A minibinder against a PIN domain nuclease

The target, a PIN domain nuclease from Acidobacteriota: MKALLDAHTFLWAIAGDDRLSRRAAEVFAGPSDLWLSVASIWEILIKVQIGKIPLPIPTGPYIVKKLVENRIETLAVSRDHVLKVETLPMHHNDPFDRILIAQSLEENIPVITSDRIFSRYSVELIW

The starting binder, 63 residues long: SPAEERTRQLRDQMEPAVEEIKKMPKEQRQARMEQMMEEFIRKNPGHAMTVRRIHNLLKGLVN

Folding the sequences together gives this model.
Amino acid sequence: MKALLDAHTFLWAIAGDDRLSRRAAEVFAGPSDLWLSVASIWEILIKVQIGKIPLPIPTGPYIVKKLVENRIETLAVSRDHVLKVETLPMHHNDPFDRILIAQSLEENIPVITSDRIFSRYSVELIW
Amino acid sequence: SPAEERTRQLRDQMEPAVEEIKKMPKEQRQARMEQMMEEFIRKNPGHAMTVRRIHNLLKGLVN
Repeated sequence: MKALLDAHTFLWAIAGDDRLSRRAAEVFAGPSDLWLSVASIWEILIKVQIGKIPLPIPTGPYIVKKLVENRIETLAVSRDHVLKVETLPMHHNDPFDRILIAQSLEENIPVITSDRIFSRYSVELIW
Repeated sequence: SPAEERTRQLRDQMEPAVEEIKKMPKEQRQARMEQMMEEFIRKNPGHAMTVRRIHNLLKGLVN
């Protein structure tokens, strides 16, 4: 099965952080085809630069290394993904969450996330 | 599925090894974690990705 990681799930999984649920850890370690959106990579890089997330610097090479080590594919943002955002109900304003939800719906891939706001949308969730 | 069952079996085998590593001085744990990962890869041909993913999840326990 394919699964799309949100930014926090990716960071918790590669760090071995206990905040990762048992189900999310099982999916991460299992045979699943794992994906990370390029939008989530962008979000992480912003949060490191503004001091909200402590990661090694330069952060880009660190992220790429973890993607390769864990065979996590990157999901590009297409025009159709962006246009899908327009159709989403206005439950919240986070543009990174909204593009990830749109990608999940357009590609029919469940999202691994602890964020309960995602349950307000018609996405399949793993936690 | 058979693949999901294999993942559970590998994690069940690796977790006790991590508990033994936690008993060592902190400065030795990272090297021993890498050695354990390599041993499990050798013992489980065709499952290197799964072992690496499990090792990544478990390494936080020895920090």

The site on the target combines nonpolar side chains (Ala13, Leu20, Ala25, Phe28, Ala29), loop backbone around Gly16 and Gly30, and charged residues such as Arg22, Glu26 and Lys66. The binder meets it with helices 1 and 3. No laboratory measurement is involved: the structures are computed, and so is every effect.

Each variant is built on and compared with the reference, the best design so far, which at first is the starting binder. Below, target residues are labelled as such, and all others are the binder's.

1. Q: Does Thr7Tyr + Met49Glu improve predicted recognition of the target? A: No, it worsens greatly. In the reference, Thr7 rests against target Ala29 and Gly30, and Met49 against target Arg71. The variant cannot be placed reliably. Tyrosine may be too bulky so near the target's backbone, or glutamate may be a poor substitute for methionine's nonpolar packing.

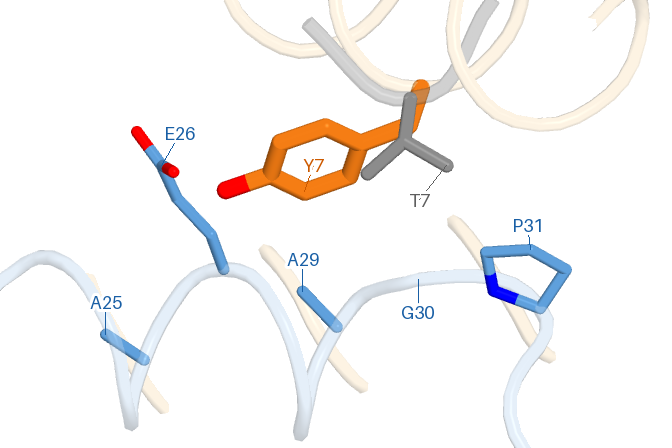
Thr7Tyr near target Ala29, Gly30 and Pro31, with the old side chain gray, the new one orange and target residues blue. In every panel, a dashed line is a polar contact in that particular model; the text goes by what most predictions agree on, which may be fewer bonds.

2. Q: Does Asn56Ser + Gly60Thr improve predicted binding? A: No, it makes it far worse. Asn56 and Gly60 only graze the target around Ala15 and Gly16, and the variant has no dependable binding position. Threonine may crowd a spot where glycine allows close approach, but the pair does not separate the effects.

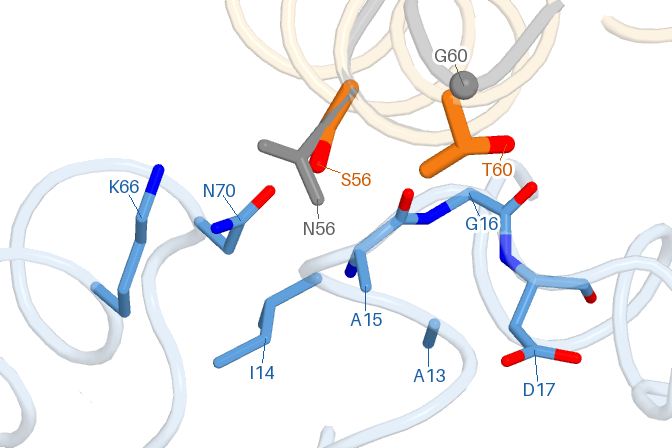
Asn56Ser + Gly60Thr near target Ala13, Ala15, Gly16 and Asn70.

3. Q: Does Arg11Leu weaken or strengthen the modelled grip? A: It strengthens it. Arg11 only brushes target Ala25, whereas Leu11 lies against target Arg22 and Glu26. Thr7 and Arg8 also gain packing against target Glu26, and Asp12 forms a salt bridge with target Arg22. Leucine probably suits the carbon stems of these charged side chains while removing a positive charge near the target's arginine. This variant becomes the reference.

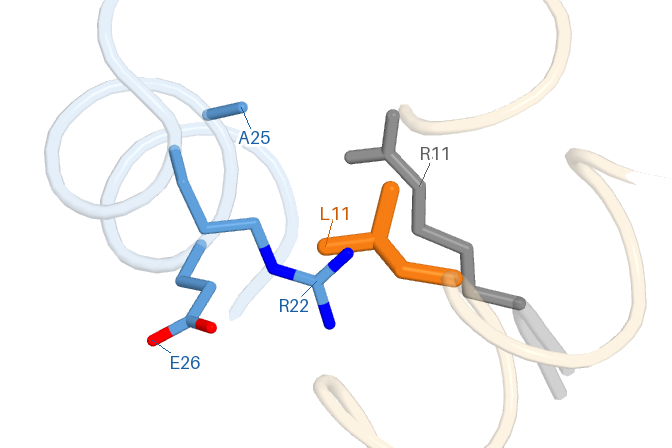
Arg11Leu beside target Arg22, Ala25 and Glu26.

4. Q: Does Thr7Glu + Leu11Asn + Asp12Glu hurt predicted binding? A: Yes, severely. The reference uses Thr7 and Leu11 for packing and Asp12 for the salt bridge, and no trustworthy complex emerges for the variant. Glu7 may repel target Glu26, asparagine offers less nonpolar surface than leucine, and the longer Glu12 may misalign the bridge.

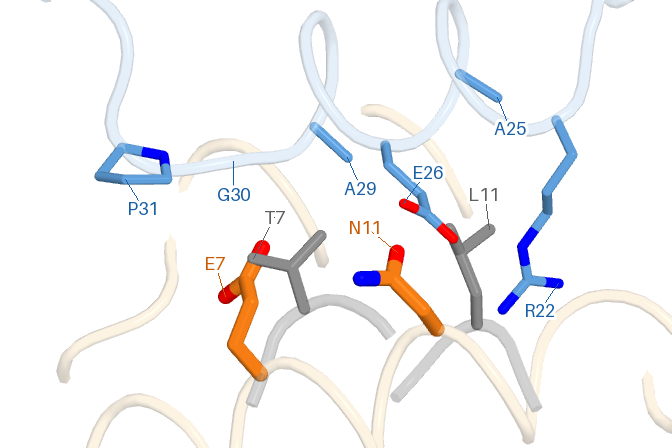
Thr7Glu + Leu11Asn near target Arg22, Glu26 and Ala29.

5. Q: Does Leu57Tyr + Gly60Asn strengthen computed binding? A: No, it gets weaker. Leu57 sits among target Ala13, Ala25 and Phe28, while Tyr57 trades target Ala13 for Leu20 and Ala29. Asn60 adds hydrogen bonds to target Asn70 and the Ala13 backbone. However, Met49 leaves target Arg71 and Thr50 loses its bond to the target's Ala29 backbone, suggesting that the larger side chains displace helix 3.

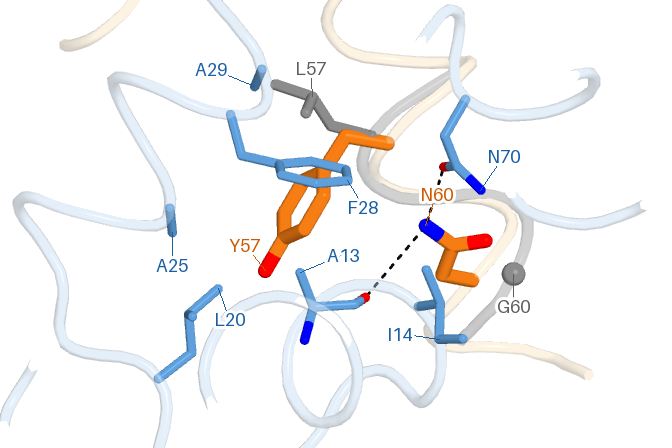
Leu57Tyr + Gly60Asn among target Ala13, Leu20, Phe28 and Asn70.

6. Q: Is Leu57Val predicted to help, hurt or be neutral? A: Roughly neutral. Valine keeps target Ala13 and Phe28 and exchanges target Ala25 for Leu20. Gly60 gains a backbone hydrogen bond with target Ala15, but the Thr50 bond goes and Leu11 leaves target Glu26. Gains and losses appear to cancel, and the reference stays.

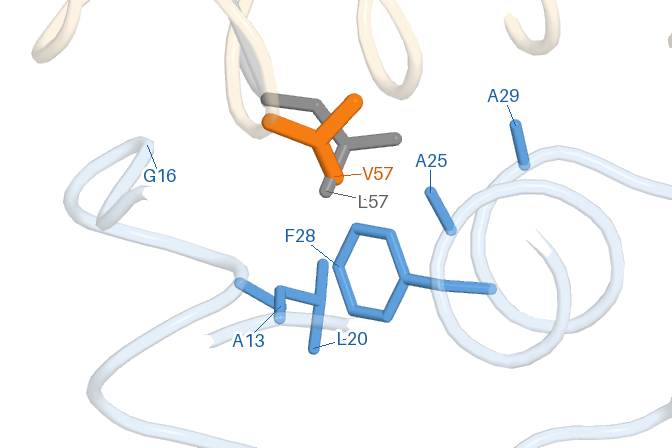
Leu57Val among target Ala13, Leu20, Ala25 and Phe28.

7. Q: Does Ile54Val confer better predicted recognition? A: No, recognition worsens. Ile54 presses against target Ala29, which the shorter valine hardly reaches. Thr50 and Arg53 also lose hydrogen bonds to the target's Ala29 and Phe28 backbone, respectively. Isoleucine's extra carbon may help seat this stretch of helix 3.

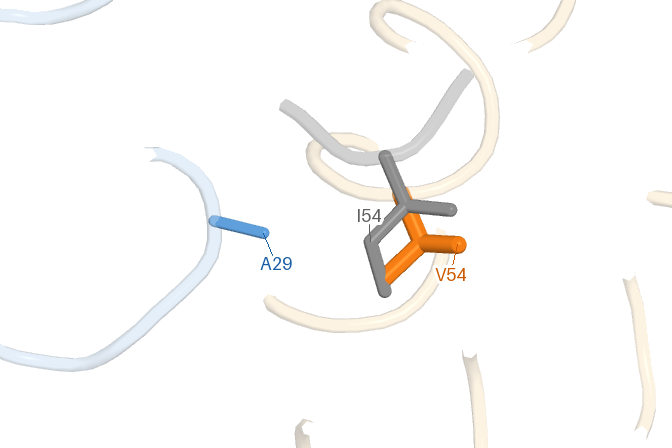
Ile54Val beside target Ala29.

8. Q: Does Met49Ile + Asn56Ser + Leu57Val improve modelled binding? A: Yes, greatly. Ile49 keeps methionine's packing against target Asn70 and Arg71. Where Asn56 hydrogen-bonds to target Asn70, Ser56 bonds to the target's Ala13 backbone and pairs its own backbone with target Gly16. Val57 adds target Leu20, while Lys59 and Gly60 gain bonds to the target's backbone at Ile14 and Ala15.

Smaller side chains plausibly let helix 3 settle closer. Since Leu57Val alone is neutral, the gain seems to need at least one of the other replacements. All three enter the reference.

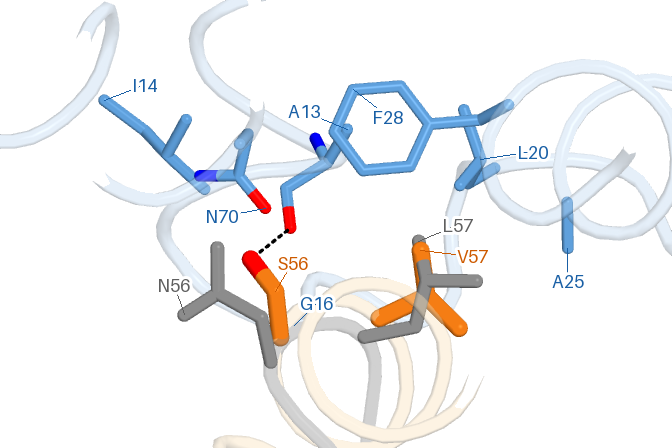
Asn56Ser + Leu57Val near target Ala13, Gly16, Leu20, Phe28 and Asn70.

9. Q: Does His55Tyr weaken or strengthen the predicted grip? A: It weakens it. Neither residue at this helix 3 position makes lasting contact with the target. Gly60 loses its backbone bond with target Ala15, but the contacts do not show why.

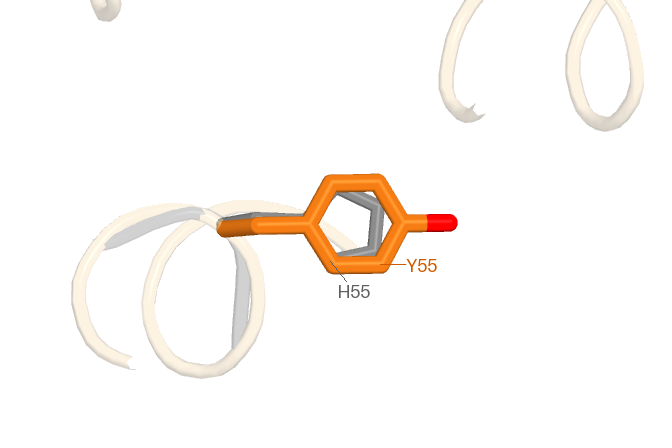
His55Tyr, with no target residue near enough to draw.

10. Q: Does Arg8Ile + Ser56Pro + Leu61Arg hurt computed binding? A: Yes, badly. In the reference, Arg8 skims target Arg22 and Glu26, Ser56 bonds to the target's backbone, and Leu61 leans on target Asp18. The variant's placement is uncertain. Proline is a plausible culprit, since it lacks serine's hydroxyl and tends to disrupt helices, but it is not tested alone.

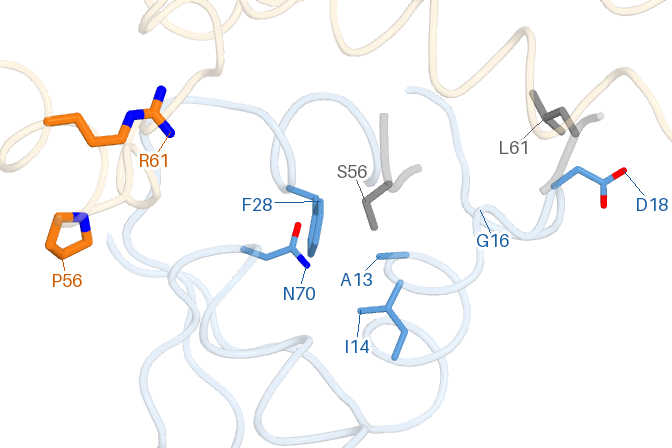
Ser56Pro + Leu61Arg near target Ala13, Gly16 and Asp18.

11. Q: Does Gln35Glu + Asn63Gln strengthen predicted binding? A: No, it gets much weaker. Position 35, in helix 2, has no lasting target contact before or after, and the terminal Gln63 gains only a faint touch on target Ala15. The Gly60 backbone bond again disappears, though these changes hardly explain so large a drop.

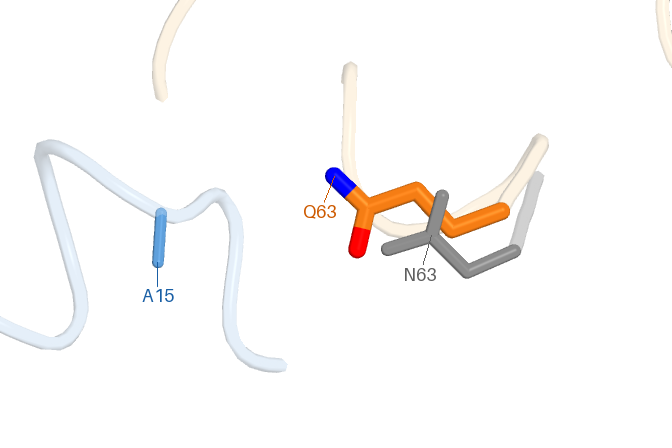
Asn63Gln beside target Ala15.

12. Q: Is Pro16Ala + His55Tyr expected to help, hurt or be neutral? A: It helps. Neither position holds a target contact before or after, and Val57 loses target Ala25, so the contacts offer no explanation. Because His55Tyr alone hurts the same reference, the benefit points to Pro16Ala, perhaps through a more regular helix 1. Both replacements join the reference.

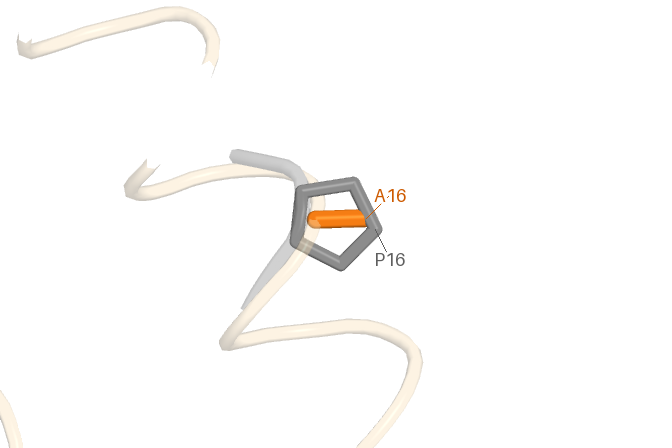
Pro16Ala, with no target residue near enough to draw.

13. Q: Does Glu4Val + Thr7Trp + Val57Ile improve modelled recognition? A: No, it worsens sharply. In the reference, Glu4 meets target Pro31, Thr7 meets target Ala29 and Gly30, and Val57 nestles among target Ala13, Leu20 and Phe28. The variant finds no convincing position. Added bulk at 7 or 57 may prevent a close fit.

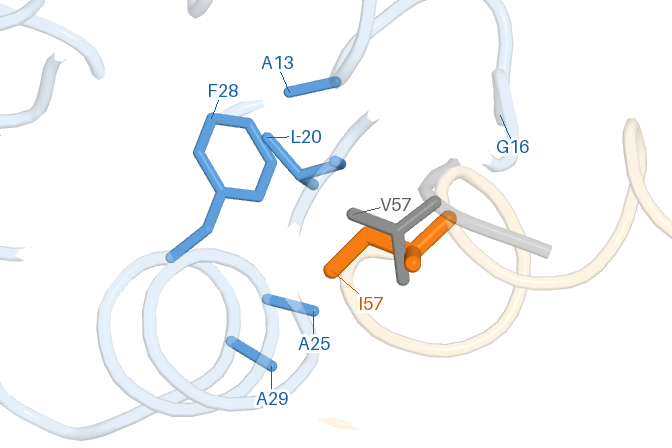
Val57Ile among target Ala13, Leu20 and Phe28.

14. Q: Does Leu11Met + Lys59Met + Leu61Gln improve predicted binding? A: No, it makes it worse. Met11 keeps target Arg22 and adds Ala25 and Glu26. However, Met59 loses lysine's hydrogen bond to the target's Ile14 backbone, Gln61 lets go of target Asp18, and Ile54 leaves target Ala29. These losses seem to outweigh any relief from removing a positive charge near target Lys66.

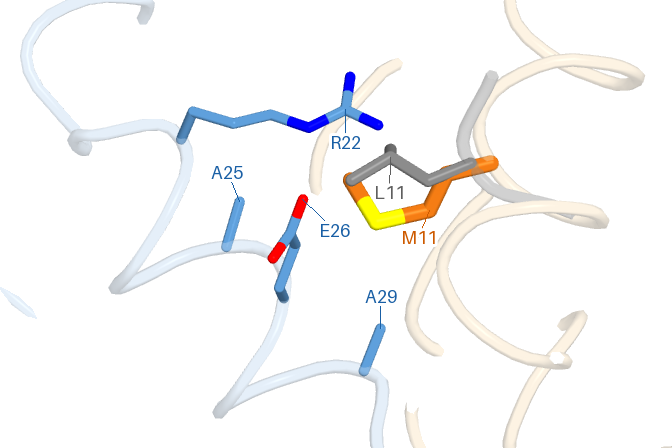
Leu11Met beside target Arg22, Ala25 and Glu26.

15. Q: Does Leu11Asn + Arg53Pro weaken or strengthen the computed grip? A: It weakens it greatly. Arg53 hydrogen-bonds to the target's backbone at Phe28, Gly30, Ser32, Asn70 and Arg71, and Leu11 lies against target Arg22. No reliable complex is predicted for the variant. Proline cannot reproduce arginine's network and may kink helix 3, although the polar Asn11 could also contribute.

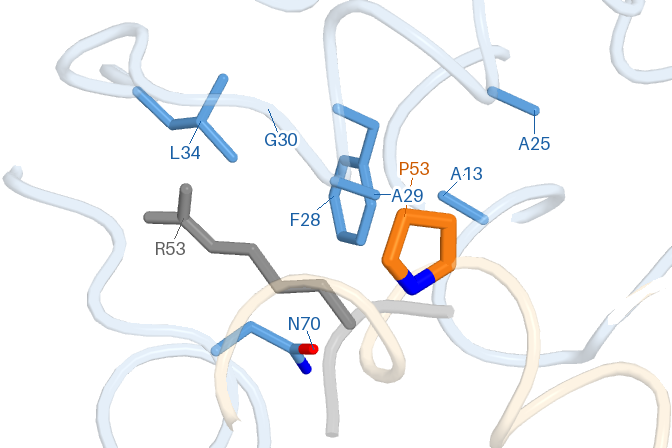
Arg53Pro near target Phe28, Gly30, Leu34 and Asn70.

16. Q: Does Glu4Asp + Lys59Trp hurt predicted binding? A: Yes, it does. The shorter Asp4 scarcely reaches target Pro31. Trp59 gives up lysine's bond to target Ile14 and only skims target Ala15 and Gly16. Ser56 and Val57 both lose target Ala13, which suggests that the large ring shifts this end of helix 3.

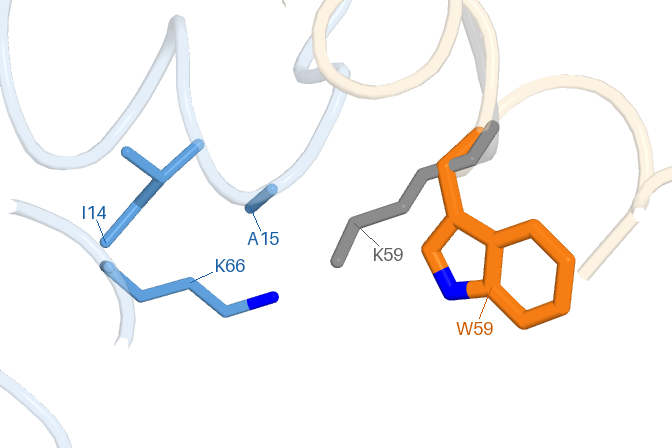
Lys59Trp near target Ile14, Ala15 and Lys66.

17. Q: Does Glu4Leu + Arg8Pro + Leu11Met strengthen modelled binding? A: No, it gets weaker. Leu4 retains target Pro31 and Met11 again spreads onto target Ala25 and Glu26, but Pro8 largely loses arginine's packing against target Glu26. Proline may distort helix 1. Ile54 also leaves target Ala29, as in variant 14, so methionine may carry its own cost.

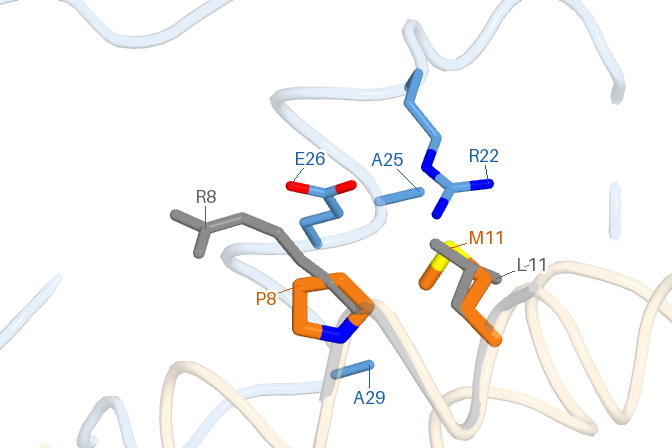
Arg8Pro + Leu11Met near target Arg22, Ala25, Glu26 and Ala29.

18. Q: Is Arg8Tyr + Thr50Leu + Ser56Leu predicted to help, hurt or be neutral? A: It hurts greatly. In the reference, Arg8 rests on target Glu26, Thr50 grazes target Ala29, and Ser56 bonds to target Ala13 and Gly16. The variant cannot be positioned with confidence. Leu56 has no hydroxyl and may be too large, though the other replacements could share the blame.

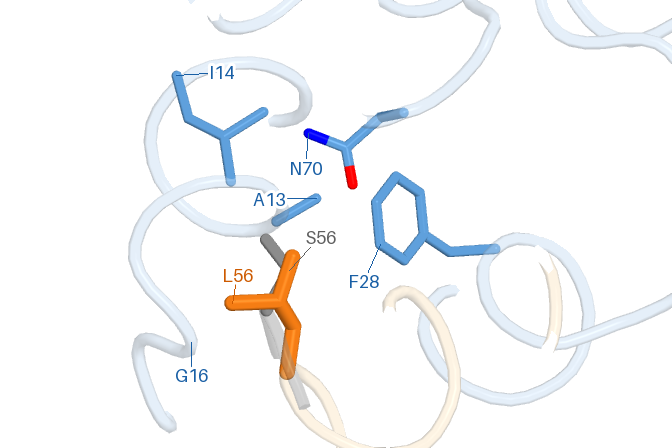
Ser56Leu near target Ala13, Gly16 and Asn70.

The best design is variant 12, which carries Arg11Leu + Pro16Ala + Met49Ile + His55Tyr + Asn56Ser + Leu57Val and is predicted to bind far better than the starting binder.

Its sequence: SPAEERTRQLLDQMEAAVEEIKKMPKEQRQARMEQMMEEFIRKNPGHAITVRRIYSVLKGLVN

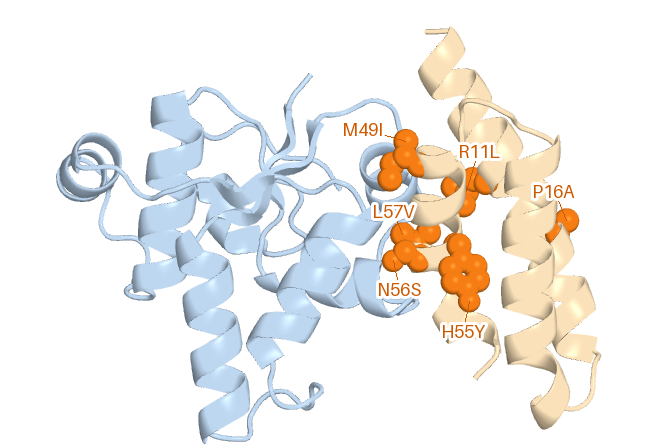
The final complex, with the target pale blue, the binder pale orange and side chains that differ from the start as orange spheres.

The predictions favor a binder whose helix 3 lies close to the target's backbone. Arg53 appears to be the anchor, flanked by nonpolar Ile49 against target Asn70 and Arg71, and by Ile54, long enough to reach target Ala29. Further along, the favored combination is a small hydrogen-bonding Ser56, a compact nonpolar Val57 beside target Phe28, Lys59 bonding to target Ile14, Gly60 leaving room, and Leu61 against target Asp18.

On helix 1, they favor Glu4 reaching target Pro31, a modestly sized Thr7, and a nonpolar Leu11 against target Arg22, which also forms salt bridges with the binder's acidic Asp12 and Glu15. Away from the interface, alanine is preferred to proline at 16.

They argue against shortening Ile54 and against His55Tyr on its own. Judging from combined replacements only, they also disfavor proline in the contacting helices, bulky or acidic residues at 7, asparagine at 11, large side chains at 56 or 57, and replacing Lys59 or Gly60.